# Fitting a Minibinder to the Helices of FAM136A

The helical surface of FAM136A, here from a flowering plant, poses a mixed chemical problem. Aromatic and aliphatic side chains that favor burial sit beside amides and charges that need water or a polar partner. A binder has to cover the former without stranding the latter.

Target sequence: MDHIAAAEEQIVSERLRRKLEEVNVAAQSQLSPIQDHINFTLQQAYFKCAYECFDRRRNQEEISNCVEHCSVPVVKSQQHFENEMAQFQERLNRSLVVCQDKFEAAKLQKIRPEAVNEMERCVHKAIEENLNTLPHIVQRMKTAFNIAN

Starting minibinder, with 79 residues in three helices: SKELEKILASRKKFIDEQIKIIEEKVASKGPSEEELKNYQKVIKKIKENDEDMLKRERIIGEALSAEGLWNLKKRIFFG

Predicted starting complex, target first:
Amino acid sequence: MDHIAAAEEQIVSERLRRKLEEVNVAAQSQLSPIQDHINFTLQQAYFKCAYECFDRRRNQEEISNCVEHCSVPVVKSQQHFENEMAQFQERLNRSLVVCQDKFEAAKLQKIRPEAVNEMERCVHKAIEENLNTLPHIVQRMKTAFNIAN
Amino acid sequence: SKELEKILASRKKFIDEQIKIIEEKVASKGPSEEELKNYQKVIKKIKENDEDMLKRERIIGEALSAEGLWNLKKRIFFG
């Protein structure tokens, strides 16, 4: 009886792991064009601008300020990307914490196999809801960075 | 992931090429000792900022692939 319940929980754990890996795969696939734009297009514009800053008529402070000004678009875009990813990760984490809280409560009211099944349904729903936000986050960044659809 | 490492390697190659172009411009101007020192300080800062950006990009990519899975396992089965 107990070894059967442990085997069933291991199966649930593996299904949850695979479902959560869908988030990783979707993020990698959908974020790649934005990362490419920042890493190559914006970075190239930065270096072309910075190249012109090295001018004999400029002292060190003037060159440094010129280069800093050149960097603004790529730095701001990178910071925006980082902020969006941090917010997505935080929302996912909060969704999973809700499922954990429900699981703890369910363990007080139900036998463990029933509590585990409820937890799995909660986690699947949370993951799906967060995955559904990802295309909107990507579109928001494409608009902010002037990336074509 | 495989895609993350590919992106970081391509980005590093591009950055190294661009810095080399700037270094060649600076060298070709026949700078005074003071001018060269000033140029090298700015170039060093560019290199440091680029290294920091690569490091942060790796951290973000790893967090999306590892952090979610780890938090799920830890919170649901060990909490």

Every structure and binding effect described here comes from computation, not experiment. Each variant is built on and compared with the best design so far, called the template, and changes always refer to the binder.

## The aromatic patch and its surroundings

Is the Val42Met variant predicted to bind less well than the template?

Result: Yes, far less well. On binder helix 2, Val42 nestles among target Phe54, Ile63, Ser64 and Val67. Methionine loses Val67, suggesting that a long, flexible chain fits this spot poorly. Valine stays.

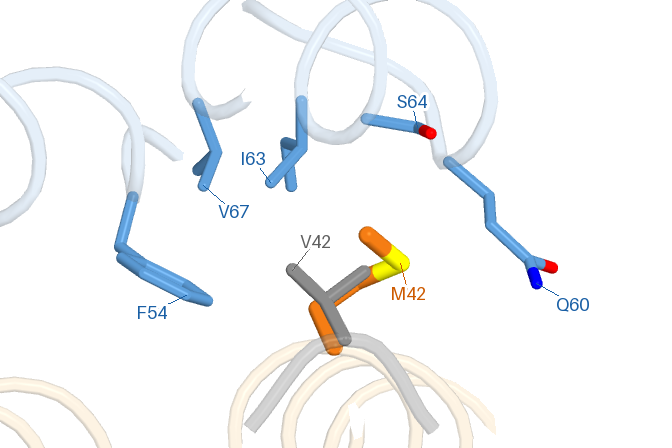
Val42Met beside target Phe54, Ile63, Ser64 and Val67, with the old side chain gray, the new one orange and target residues blue. Throughout, dashed lines are the polar contacts of just the one model drawn; some don't hold up in repeat predictions, and the text doesn't count them.

For modelled binding, is Gly61Glu + Ile76Trp an improvement or a regression?

Result: Neither. Both original residues lack steady target contacts. Glu61 only grazes target Gln28 and Gln35, while Trp76, on helix 3, rests on target Val97 and Gln100 and makes a backbone hydrogen bond to the latter. The added contacts bring no net gain, so the pair is dropped.

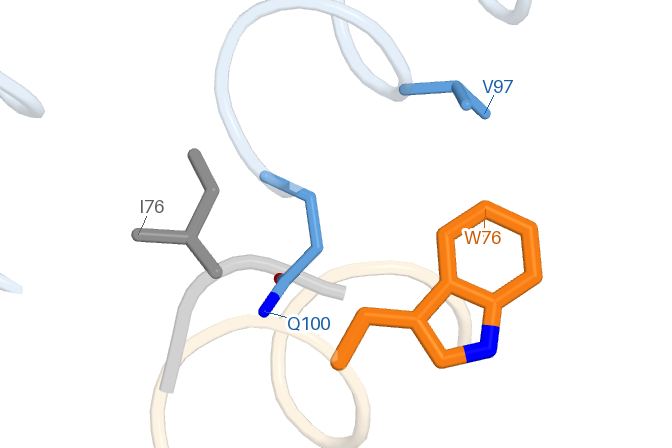
Ile76Trp near target Val97 and Gln100, with the old binder overlaid on the new pose.

Does Lys25Leu strengthen predicted binding?

Result: No, it weakens it. Lys25, on binder helix 1, lies against target Tyr51 and hydrogen-bonds to the backbone of Tyr51 and Phe54. Leucine keeps the packing but cannot donate those bonds, which probably explains the loss.

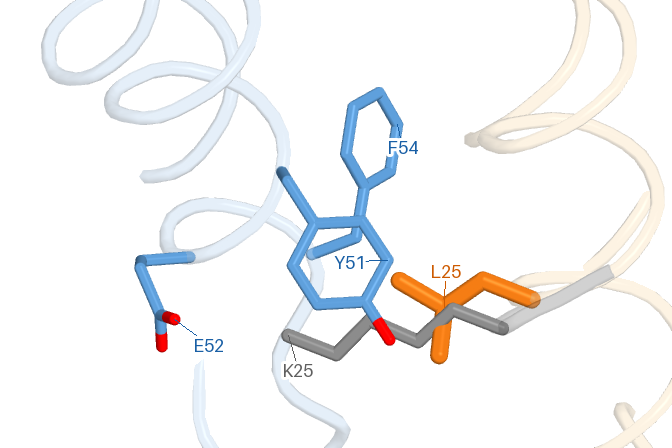
Lys25Leu beside target Tyr51, Glu52 and Phe54.

With Lys25Glu + Asn71Tyr, would the modelled complex be more or less stable?

Result: Less stable. Glu25 touches and hydrogen-bonds to target Tyr51 but gives up lysine's bonds to the backbone. Binder position 71, on helix 3, has no steady contact before or after.

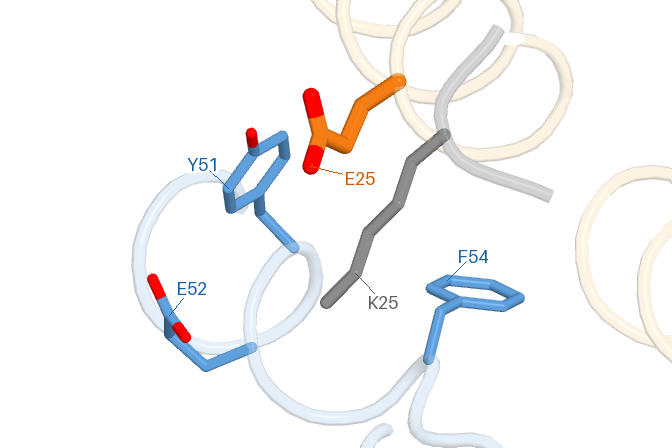
Lys25Glu, from the paired variant, beside target Tyr51, Glu52 and Phe54.

Is Lys25Glu alone expected to bind less or more avidly than the template?

Result: Less avidly. The same exchange of contacts occurs, so this change is costly even without Tyr71. A carboxylate cannot donate to backbone carbonyls, so glutamate and leucine likely share a shortcoming. Lys25 stays.

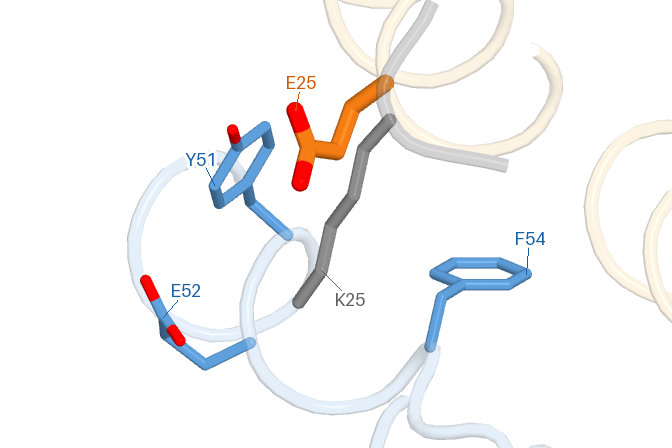
Lys25Glu alone beside target Tyr51, Glu52 and Phe54.

## The middle of the interface

Is the Asn49Phe variant predicted to bind less well than the template?

Result: No, it binds better. Asn49, on binder helix 2, has no steady partner, whereas phenylalanine reaches target Tyr46, Ser71 and Val75. Burying this largely nonpolar surface plausibly outweighs a lost hydrogen bond between binder Arg11 and target Asn39. This variant becomes the template.

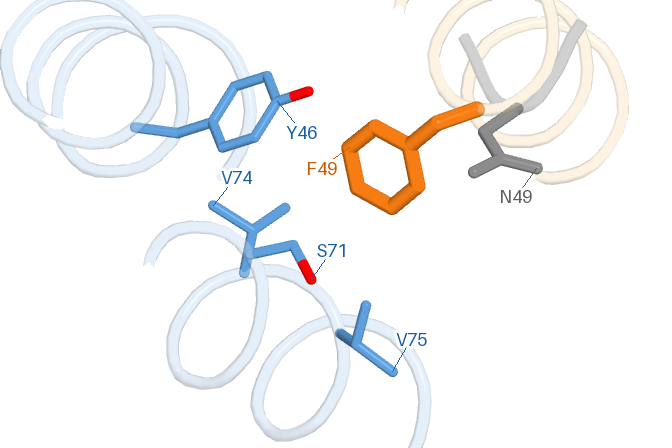
Asn49Phe among target Tyr46, Ser71, Val74 and Val75.

For computed binding, is Phe14Tyr + Gln18Leu an improvement or a regression?

Result: A large regression. On helix 1, Phe14 lies against target Gln44 and Phe47. Tyrosine instead meets target Phe40 and hydrogen-bonds to Gln44, while Leu18 keeps glutamine's contact with Phe47. The hydroxyl may draw the ring away from its aromatic partner, but neither change is tested alone, and neither is kept.

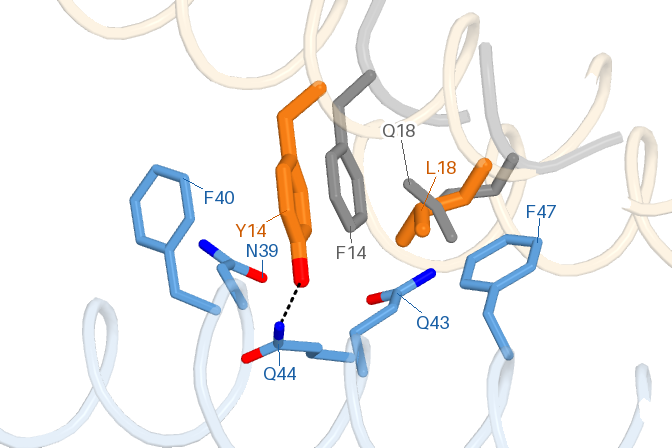
Phe14Tyr + Gln18Leu near target Phe40, Gln43, Gln44 and Phe47.

Does Ile46Met + Leu69Ile improve predicted binding?

Result: No, it stays about the same. On helix 2, Met46 retains isoleucine's contacts with target Phe54 and Val67 and adds Tyr46 and Phe47. Position 69, on helix 3, only brushes the target either way. Methionine's flexibility may offset its reach, and the template stands.

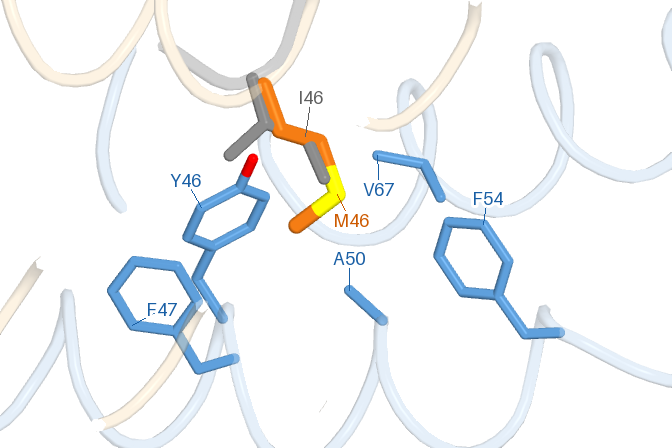
Ile46Met among target Tyr46, Phe47, Phe54 and Val67.

Would Ile43Met make the modelled complex more or less stable?

Result: About equally stable. Both side chains reach from helix 2 to target Phe54, apparently supplying similar nonpolar cover. Isoleucine stays.

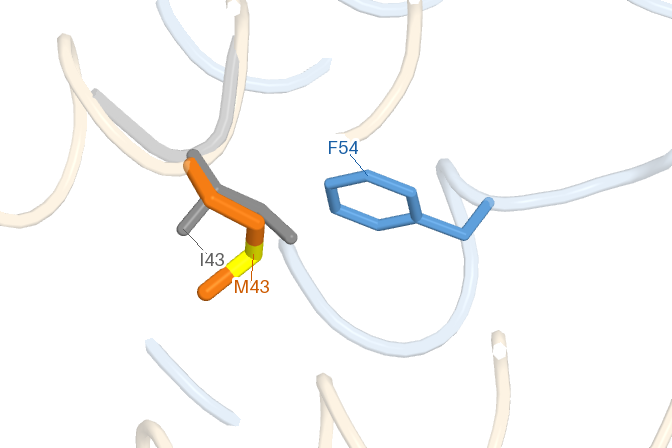
Ile43Met beside target Phe54.

## The two ends of the interface

Is the Trp70Phe variant expected to bind less or more avidly?

Result: About as avidly. On helix 3, tryptophan leans on target Arg17 and Leu20, while phenylalanine settles against target Val23, Gln89 and Leu92. Neighboring contacts shift too, suggesting an even trade between packing arrangements. Tryptophan stays.

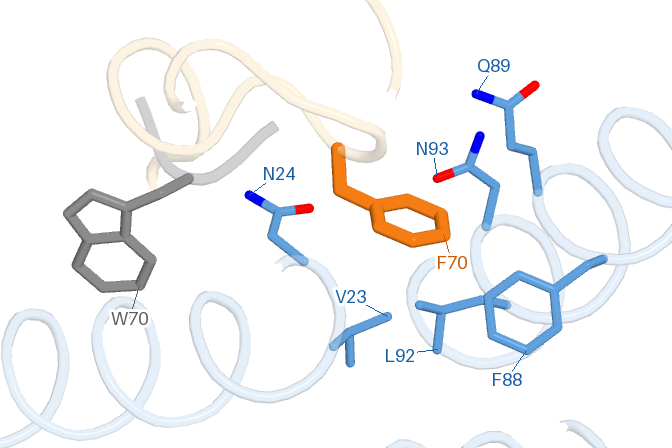
Trp70Phe near target Val23, Gln89 and Leu92, with the old binder overlaid on the new pose.

Is the Asn38Gln variant predicted to bind less well?

Result: No, about as well. Either amide on helix 2 touches target Gln60, so the extra methylene seems to offer little and is not adopted.

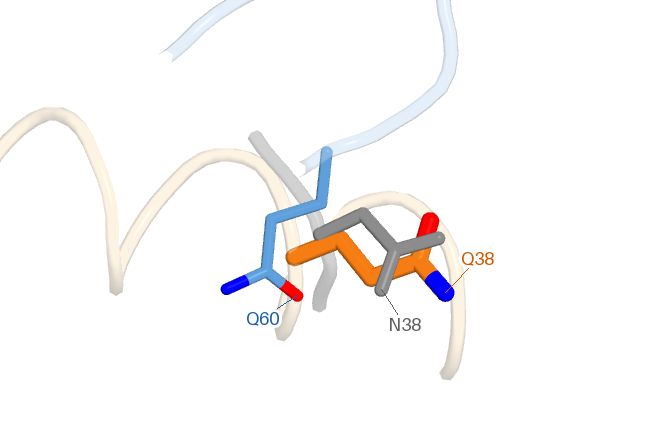
Asn38Gln beside target Gln60.

For modelled binding, is Phe77Val an improvement or a regression?

Result: Neither. Phe77, on helix 3, contacts target Cys99, Gln100, Met119 and Val123, while valine makes only a backbone hydrogen bond to Gln100. New packing by binder Leu72 and Ile76 may compensate for the missing ring. The template is unchanged.

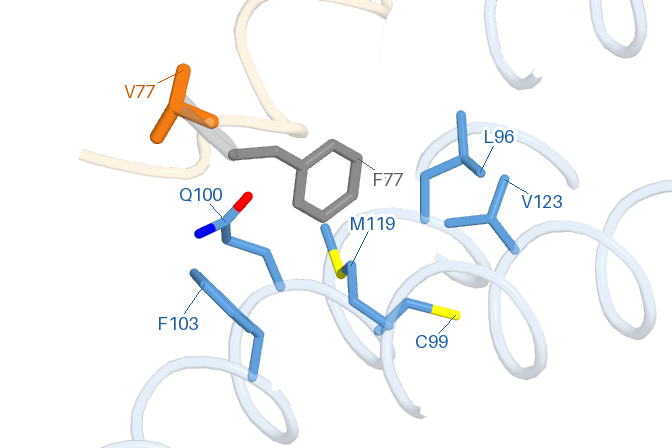
Phe77Val near target Cys99, Gln100, Met119 and Val123.

Does Ile15Gln + Lys29Phe strengthen predicted binding?

Result: Yes, it goes up. At the end of helix 1, Phe29 preserves the backbone hydrogen bond to target Arg56 and adds packing against Phe54, Asp55 and Arg56 in the target's loop. Binder position 15 touches target Phe47 either way. The ring's broad face is a plausible contributor, though the changes are not separated. Both enter the template.

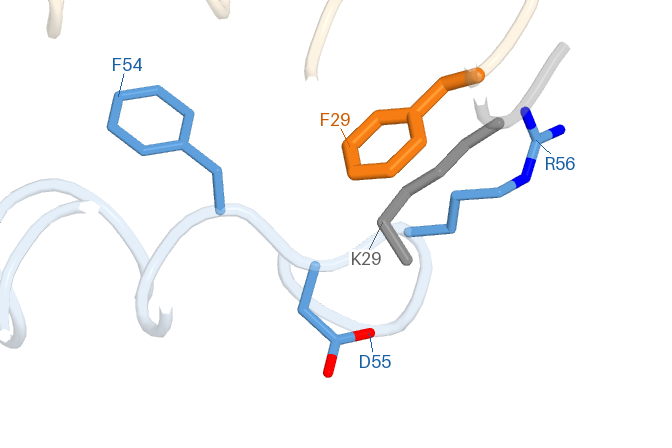
Lys29Phe beside target Phe54, Asp55 and Arg56.

With Lys73Val, would the computed complex be more or less stable?

Result: More stable. On helix 3, lysine touches target Asn93 and Leu96, hydrogen-bonding to Asn93. Valine instead meets target Leu16, as binder Trp70 now does, while binder Leu72 takes over lysine's former partners. A compact hydrophobe may let this helix seat better. Val73 is carried forward.

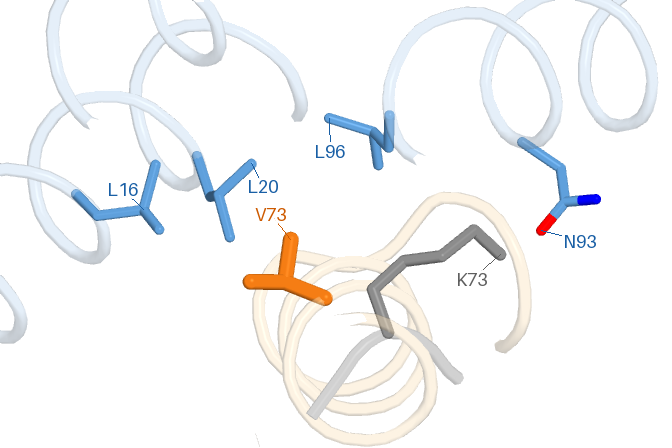
Lys73Val among target Leu16, Leu20, Asn93 and Leu96.

## The aromatic patch and the charged rim

Is the Gln15His + Phe78Ile variant expected to bind less or more avidly?

Result: About as avidly. Histidine maintains glutamine's contact with target Phe47, and binder position 78, on helix 3, has no steady partner in either form. Neither change is kept.

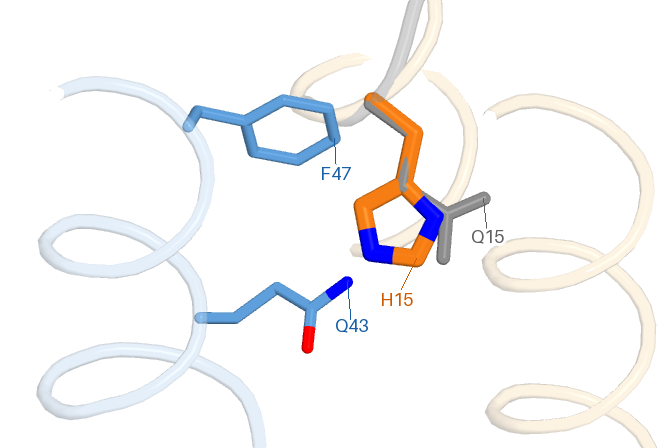
Gln15His beside target Gln43 and Phe47.

Is the Val42Ile variant predicted to bind less well than the template?

Result: No, about as well. Isoleucine keeps target Phe54, Ile63 and Ser64 and adds Gln60. Unlike methionine, it shares valine's branching next to the backbone, which may be why it is tolerated. Valine remains.

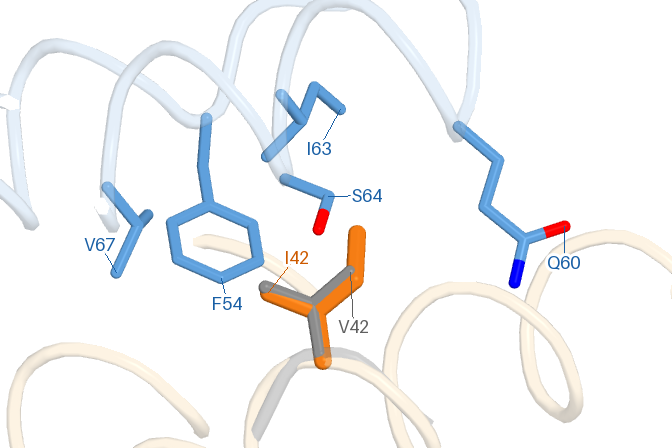
Val42Ile among target Phe54, Gln60, Ile63 and Ser64.

For computed binding, is Arg11Met + Arg56Phe an improvement or a regression?

Result: A large regression. Binder Arg11 (helix 1) and Arg56 (helix 2) form salt bridges with target Asp36 and Glu82, respectively. Met11 still touches target Asn39, and Phe56 meets target Gln78 and Phe81, but both bridges vanish. Lost charge pairing is the likely cause, though each change's share is unknown. The arginines stay.

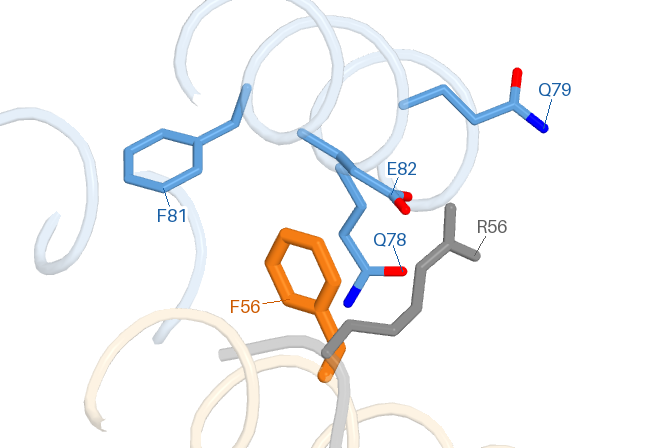
Binder Arg56Phe near target Gln78, Phe81 and Glu82.

## What this surface asks of a binder

The best design carries Ile15Gln + Lys29Phe + Asn49Phe + Lys73Val. It is predicted to bind far better than the start, with a confidently modelled interface.

Final sequence: SKELEKILASRKKFQDEQIKIIEEKVASFGPSEEELKNYQKVIKKIKEFDEDMLKRERIIGEALSAEGLWNLVKRIFFG

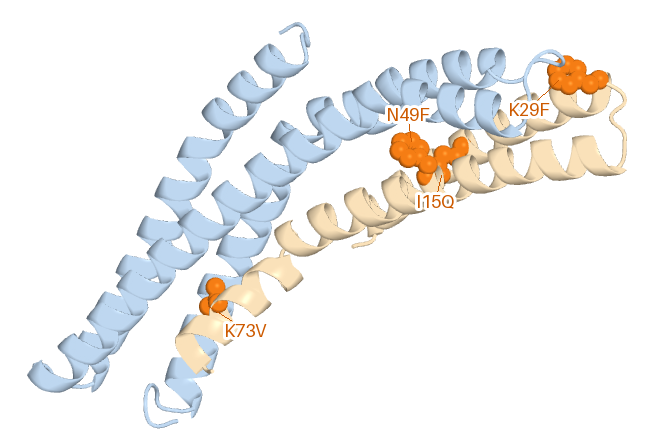
The final complex, with the target pale blue, the binder pale orange and side chains that differ from the start as orange spheres.

The predictions favor nonpolar side chains matched to the local shape: a branched valine or isoleucine at binder position 42 against target Phe54 and Ile63, phenylalanine at 49 against target Tyr46 and Val75, and valine at 73 beside target Leu16. They also favor Phe29 over the target loop and retaining Phe14 and Gln18 on target Phe47, though that evidence comes from paired changes.

Around this packing, they favor positive side chains with specific partners: binder Lys25 for the target backbone at Tyr51 and Phe54 and, judged together, binder Arg11 and Arg56 for target Asp36 and Glu82.

The changes they advise against are methionine at 42, leucine or glutamate at 25, Phe14Tyr + Gln18Leu, and replacing both arginines with hydrophobes. Binder positions 38, 43, 46, 70 and 77 tolerate the alternatives tried, and simply touching more of the target does not ensure stronger predicted binding.